The starting design was an 80-residue minibinder modelled against a bacterial nucleotidyltransferase. A structure prediction model produced every structure and binding outcome described here, and none was measured.

Target: MPLDLSSLHKALAALKELAEKAENDAVMGQLDETLRKGIRAGVILYFEFTYELCWKLLKCWLEANQAKGMMLGITHKELFRLGAEHGLIDDPERWWFFHECRNRTSHTYNLEIAEEVYDAAIEFIPYAETLYAGLEQRNS

Starting design: SDDFDDDDDDDDIDDDDDFFDNTYFLFQYILRLLSLGSKDNPPLVAPLIKIIMSDYEEIKPDILNIDDLLKSSDDDDDDP

Predicted starting complex, target first:
Amino acid sequence: MPLDLSSLHKALAALKELAEKAENDAVMGQLDETLRKGIRAGVILYFEFTYELCWKLLKCWLEANQAKGMMLGITHKELFRLGAEHGLIDDPERWWFFHECRNRTSHTYNLEIAEEVYDAAIEFIPYAETLYAGLEQRNS
Amino acid sequence: SDDFDDDDDDDDIDDDDDFFDNTYFLFQYILRLLSLGSKDNPPLVAPLIKIIMSDYEEIKPDILNIDDLLKSSDDDDDDP
């Protein structure tokens, strides 16, 4: 059964465009500190959206392609390991790192750690692209 | 020290209830920051604001629908 990947495609595209501008020193150098914080927070927001869609769609794919009881009570670490077993993701330990980054920002609004989470959001883009491509290939 | 197996913090994926509350607060924080800087904003900022605001309105309902499916463990999630 094919998955609807349009939301992940949109979220990933938005994340990539925001990241491209945020990584451009000429663009960011023209902004005051408040605007720079806002734009980097925007990258973090779309990292959270893209990450959330990634693991939920991975879970949906696995449920459709395995016994549903296997997914009952599964943790995020177990989800990523199972995704790696199916060749959908390459590095489940790094996906756990992205999960930890998402939890830090989501729970506390602690943007004082925003640099580490922002860097993780940039690193995440190719991981999300790999998963998107893998899910898209399996839709055909 | 090889605490990679620290399962105490590895939560059940079905219990991820505060994603949208935290995302909403982050979105409000962004709006506040961009509003405080918007009075004499460089032209570079308007396209970035448009991405954040426009795509948020398109993507949030789709995430809500997916989250509802993942919230329900009933038989109907996979069988329409």

The binder laid two helices across a helical face of the target. In the first, Leu26, Phe27 and Ile30 met target Leu45. In the second, Leu48, Ile52 and Ile59 followed a strip formed by target Ile39, Leu18, Tyr46 and Phe49. From an acidic loop, binder Ile13 reached target Trp55 and His76. This design was the first reference against which binder mutations were compared.

Trial 1 put proline in place of Asp11, methionine in place of Leu36, isoleucine in place of Leu44 and methionine in place of Glu58, a set predicted to be harmless. Ile44 kept the contacts with target Val27 and Gln30, and Met58 settled against target Lys10. The pose shifted without net benefit, and the reference stood.

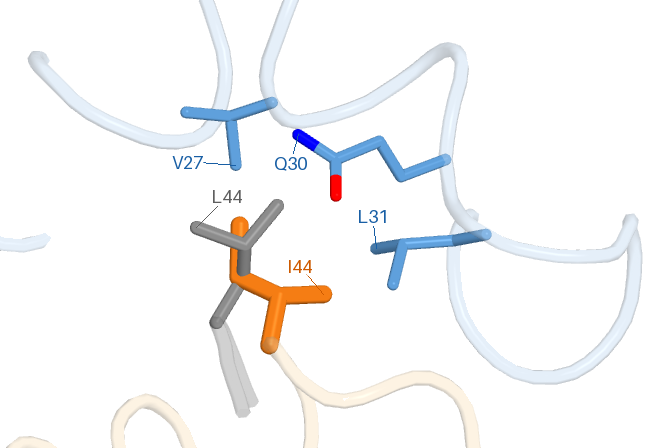
Isoleucine in place of Leu44 near target Val27, Gln30 and Leu31, with the old side chain gray, the new one orange and target residues blue. Dashes in these pictures mark polar contacts in a single prediction; the discussion ignores those that don't recur across predictions.

In trial 2, valine in place of Ile30 and alanine in place of Ile66 were together predicted to be helpful. Position 30, in the first helix, kept target Ala41 and exchanged Leu45 for Gly42. A shorter side chain may sit more easily over these small residues, although neither mutation was tested alone. Ala66 gave up packing on target Lys56, while binder Thr23 gained a hydrogen bond to target Glu48. Both mutations were carried forward.

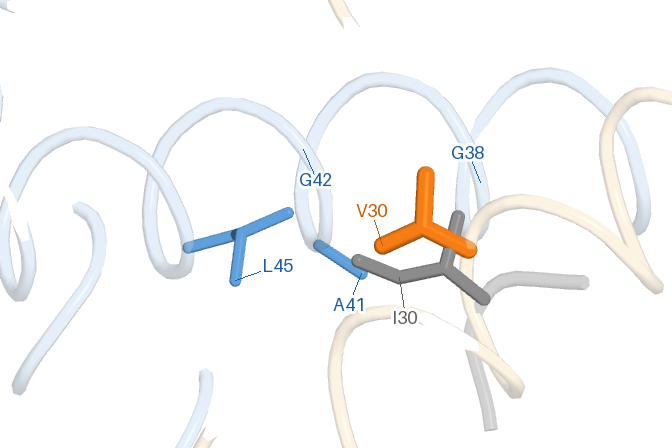
Valine in place of Ile30 beside target Gly38, Ala41, Gly42 and Leu45.

Trial 3 combined alanine in place of Thr23, histidine in place of Asn41 and phenylalanine in place of Asp67, and was predicted to be very harmful. The variant could not be placed reliably, so its contacts were unknown. Alanine cannot supply Thr23's hydrogen bond to target Glu48, but that loss was only one possible cause.

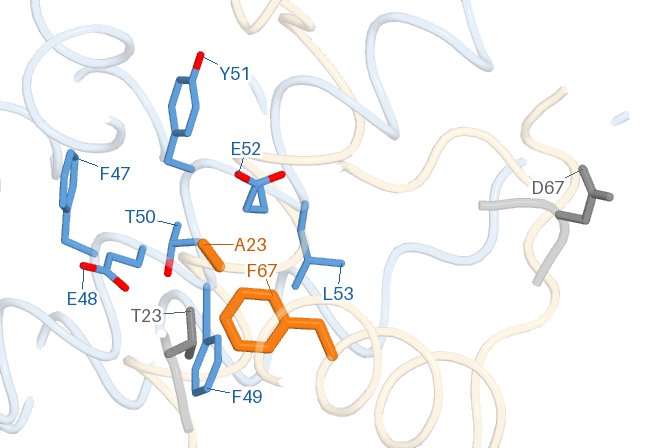
Alanine in place of Thr23 and phenylalanine in place of Asp67, laid onto the earlier pose near target Glu48, Phe49 and Glu52.

Glutamate in place of Asp8, tyrosine in place of Phe27 and asparagine in place of Asp55 were predicted to be helpful in trial 4. Glu8 made no lasting contact, and Tyr27 stayed on target Leu45. Asn55, in the second helix, packed against target Ala14 and Tyr46, which the aspartate had only grazed. A neutral amide may suit this largely nonpolar patch better than a charge, though its share was not isolated. All three joined the reference.

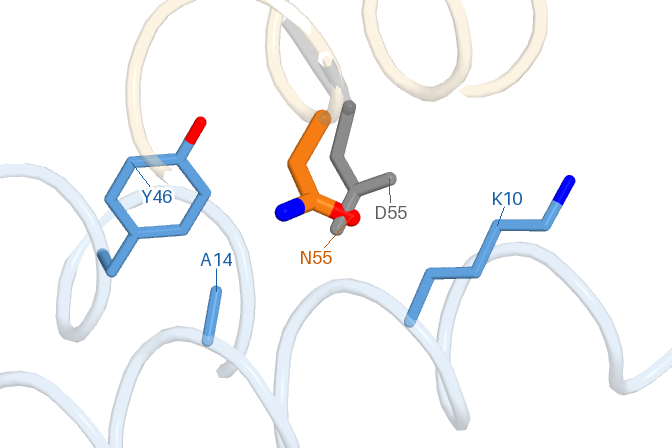
Asparagine in place of Asp55 with target Lys10, Ala14 and Tyr46.

For trial 5, alanine in place of Asp77 and glutamine in place of Pro80 were predicted to be harmless. Neither tail position held on to the target before or after, and the mutations were not kept.

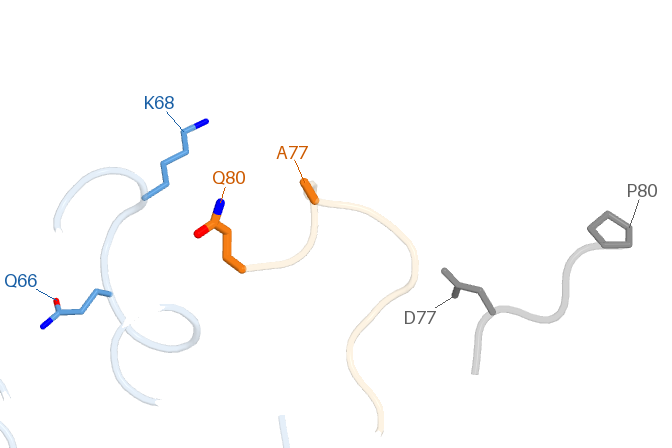
Alanine in place of Asp77 and glutamine in place of Pro80 near target Gln66 and Lys68, with the old binder laid onto the new pose.

Trial 6 tested lysine in place of Pro43, which was predicted to be helpful. Neither residue engaged the target, so direct contacts did not explain the gain. Lysine may have improved the start of the second helix or offset some of the binder's negative charge. Elsewhere, binder Asn41 gained packing on target Leu35. This variant became the reference.

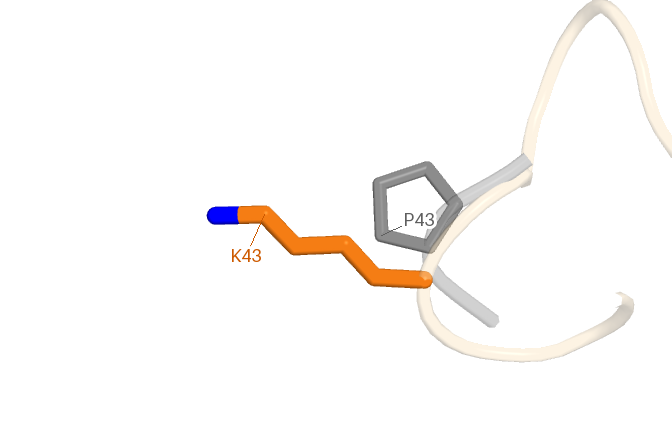
Lysine in place of Pro43, with no target residue close enough to draw.

Glutamate in place of Leu36, in trial 7, was predicted to be harmless. Packing on target Thr34 dwindled to a light touch, suggesting that this contact in the first helix mattered little. Leucine was retained.

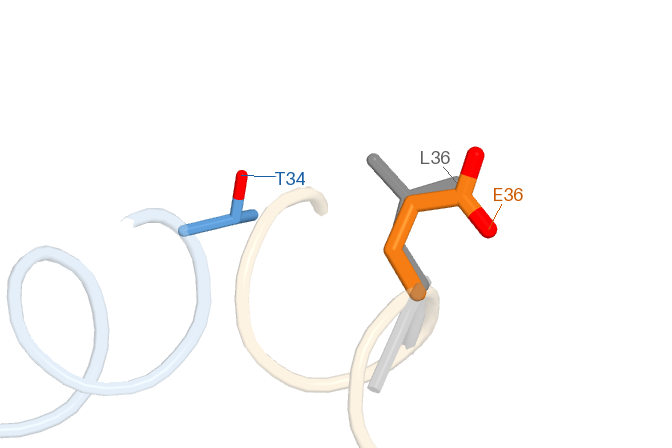
Glutamate in place of Leu36 next to target Thr34.

Trial 8 returned to glutamine in place of Pro80, now alone, and it too was predicted to be harmless. The terminal residue again had no stable partner, and the reference was unchanged.

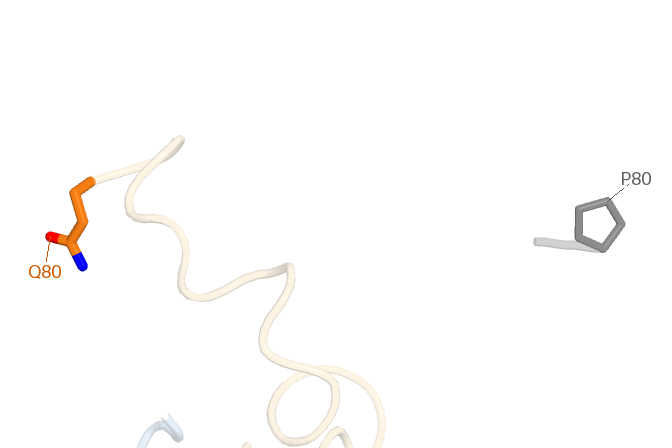
Glutamine in place of Pro80, with the old binder laid onto the new pose and no target residue in range.

With lysine in place of Ser54, trial 9 was predicted to be harmless. This position in the second helix stayed out of the interface with either side chain. Added positive charge was apparently not enough to help here, and serine remained.

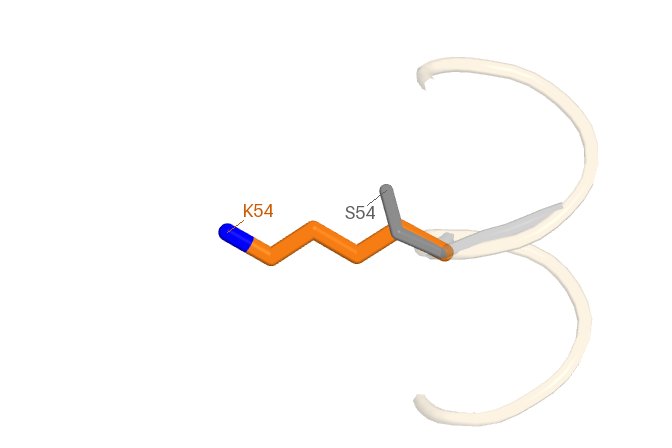
Lysine in place of Ser54, with no target residue near enough to show.

Trial 10 introduced alanine in place of Val30, phenylalanine in place of both Leu36 and Ile52, and glutamate in place of Leu69. The combination was predicted to be severely harmful. Ala30 lost target Gly42, and the bulkier Phe52 moved off target Leu18 toward Gly42 and Leu45. Glu69 lost both the packing on target Lys56, Leu57 and Cys60 and a backbone hydrogen bond with target Asp4. Poorer nonpolar fit at these sites was a plausible cause, but no single mutation could be blamed.

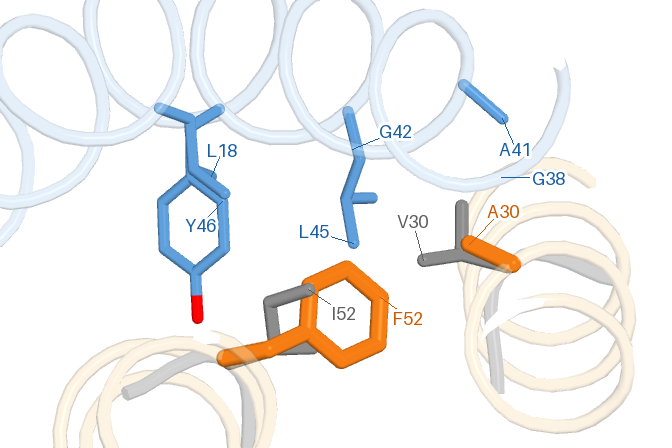
Phenylalanine in place of Ile52 and alanine in place of Val30 among target Leu18, Ala41, Gly42, Leu45 and Tyr46.

In trial 11, aspartate in place of Phe4, histidine in place of Phe19, tyrosine in place of Asn55 and tryptophan in place of Ser73 were predicted to be harmful. Phe4 had lain against target Lys77, Arg81, Pro92 and Glu93, all of which the small, charged aspartate abandoned. His19 left target Phe49 and hydrogen-bonded to Glu48, Tyr55 extended to target Lys10 and Ala14, and Trp73 found no partner. The new contacts seemingly failed to repay the lost aromatic packing, and the set was dropped.

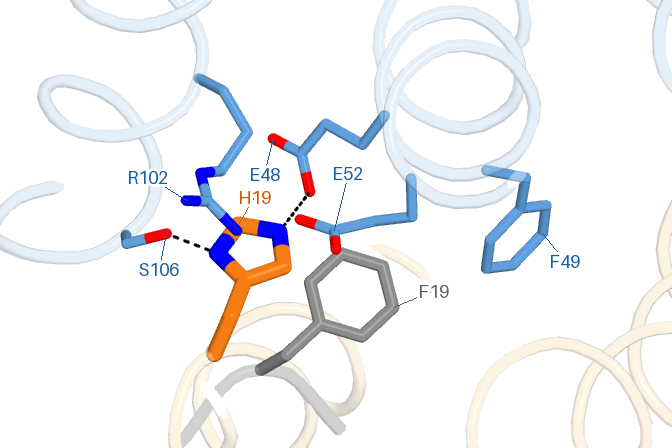
Histidine in place of Phe19 with target Glu48, Phe49, Glu52, Arg102 and Ser106.

Trial 12 paired methionine in place of Phe19 with glutamate in place of Lys71 and was predicted to be harmless. Met19 lost target Glu48, Phe49 and Glu52 but kept Arg102, so the ring appeared dispensable in this pairing. Glu71 preserved a hydrogen bond between its backbone and that of target Pro2, an interaction that needs no particular side chain. Neither was adopted.

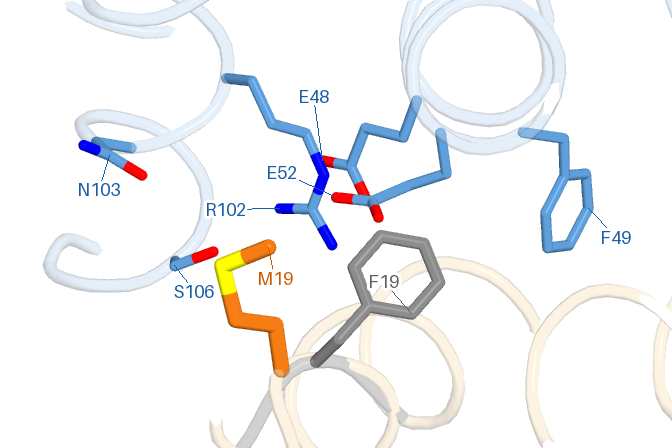
Methionine in place of Phe19 near target Glu48, Phe49, Glu52 and Arg102.

Asparagine in place of Asp10, leucine in place of Ile13, phenylalanine in place of Ile51 and leucine in place of Asn55 were predicted to be very harmful in trial 13. Asn10 lost the hydrogen bonds to target Thr75 and Lys77. Leu13 kept most of its packing but lost target Thr75 and the backbone pairing with Ile74. Phe51 and Leu55 added contacts with target Leu18 and Ala14, respectively. Loosening of the loop may have outweighed these additions, although the mutations were not separated.

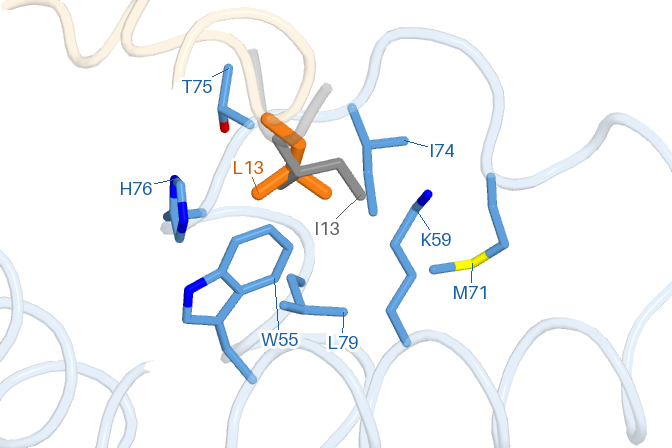
Leucine in place of Ile13 with target Trp55, Lys59, Ile74, Thr75 and His76.

Trial 14 brought asparagine in place of Asp6, threonine in place of Asp10, glutamate in place of Phe20 and valine in place of Leu70, together predicted to be helpful. Asn6 and Thr10 both released target Lys77, so losing Asp10's contacts was unlikely to explain trial 13 by itself. In the resulting model, neighbouring binder Asp9 lay against target Thr75, Lys77 and Trp96. Glu20 replaced a hydrophobic ring that had no target partner, and Val70 packed on target Met1 and Cys60, improving on leucine's glancing contacts. Binder Thr23's hydrogen bond was lost, suggesting that it was not essential. All four mutations entered the reference, with the credit undivided.

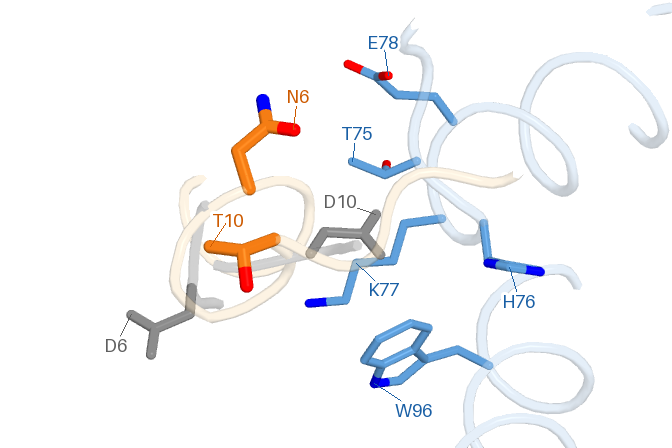
Threonine in place of Asp10 and asparagine in place of Asp6 near target Thr75, His76, Lys77 and Trp96.

Glutamine in place of Ile59 was predicted to be harmful in trial 15. From the second helix, isoleucine had contacted target Ser7, Lys10, Ala11, Phe49 and Leu53, whereas glutamine kept only Ser7. The polar amide was probably a poor substitute for a branched hydrocarbon in this largely nonpolar site, and isoleucine stayed.

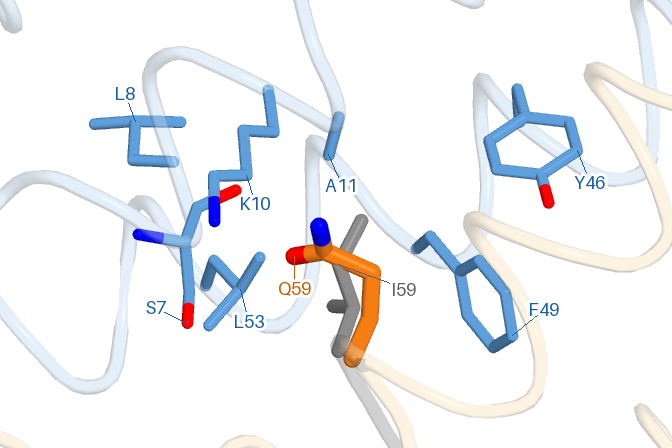
Glutamine in place of Ile59 with target Ser7, Lys10, Ala11, Phe49 and Leu53.

Trial 16 combined histidine in place of Asn41 with glutamine in place of Ile59 and was also predicted to be harmful. His41, between the helices, kept target Leu35 and added Leu31, but Gln59 retained only target Ala11. The extra contact did not appear to compensate for the loss of isoleucine.

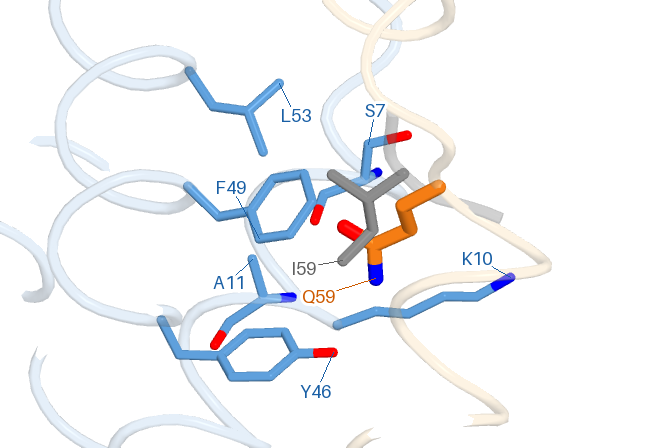
Glutamine in place of Ile59 among target Ser7, Ala11, Tyr46, Phe49 and Leu53.

The best design overall came from trial 14 and carried the mutations of trials 2, 4, 6 and 14. It was predicted to bind far better than the start, with a confidently modelled interface.

Final design: SDDFDNDEDTDDIDDDDDFEDNTYFLYQYVLRLLSLGSKDNPKLVAPLIKIIMSNYEEIKPDILNADDLVKSSDDDDDDP

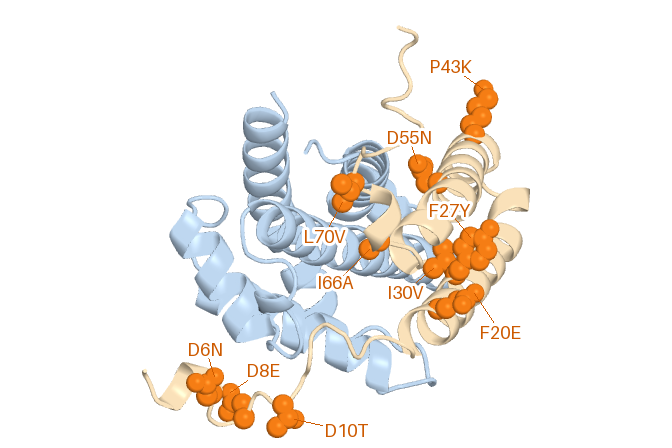
The final complex, with the target pale blue, the binder pale orange and side chains that differ from the start as orange spheres.

The predictions favored a binder that covered the target's nonpolar helical face with well-fitted side chains. The clearest preference was for isoleucine at binder position 59, against target Ala11, Phe49 and Leu53. Evidence from combined mutations also supported valine at 30 over target Ala41 and Gly42, isoleucine at 52 against target Leu18 and Tyr46, and a small neutral amide at 55. Outside the helices, it supported Ile13 beside target Trp55 and His76, and aliphatic residues at 69 and 70 near target Leu57 and Cys60. Lysine was favored over proline at 43 despite making no contact, while positions 36, 54, 77 and 80 tolerated change. The predictions argued against glutamine at 59 and, less certainly, against charge at 4 or 69, alanine at 23 or 30, and bulkier side chains at 51, 52 or 55.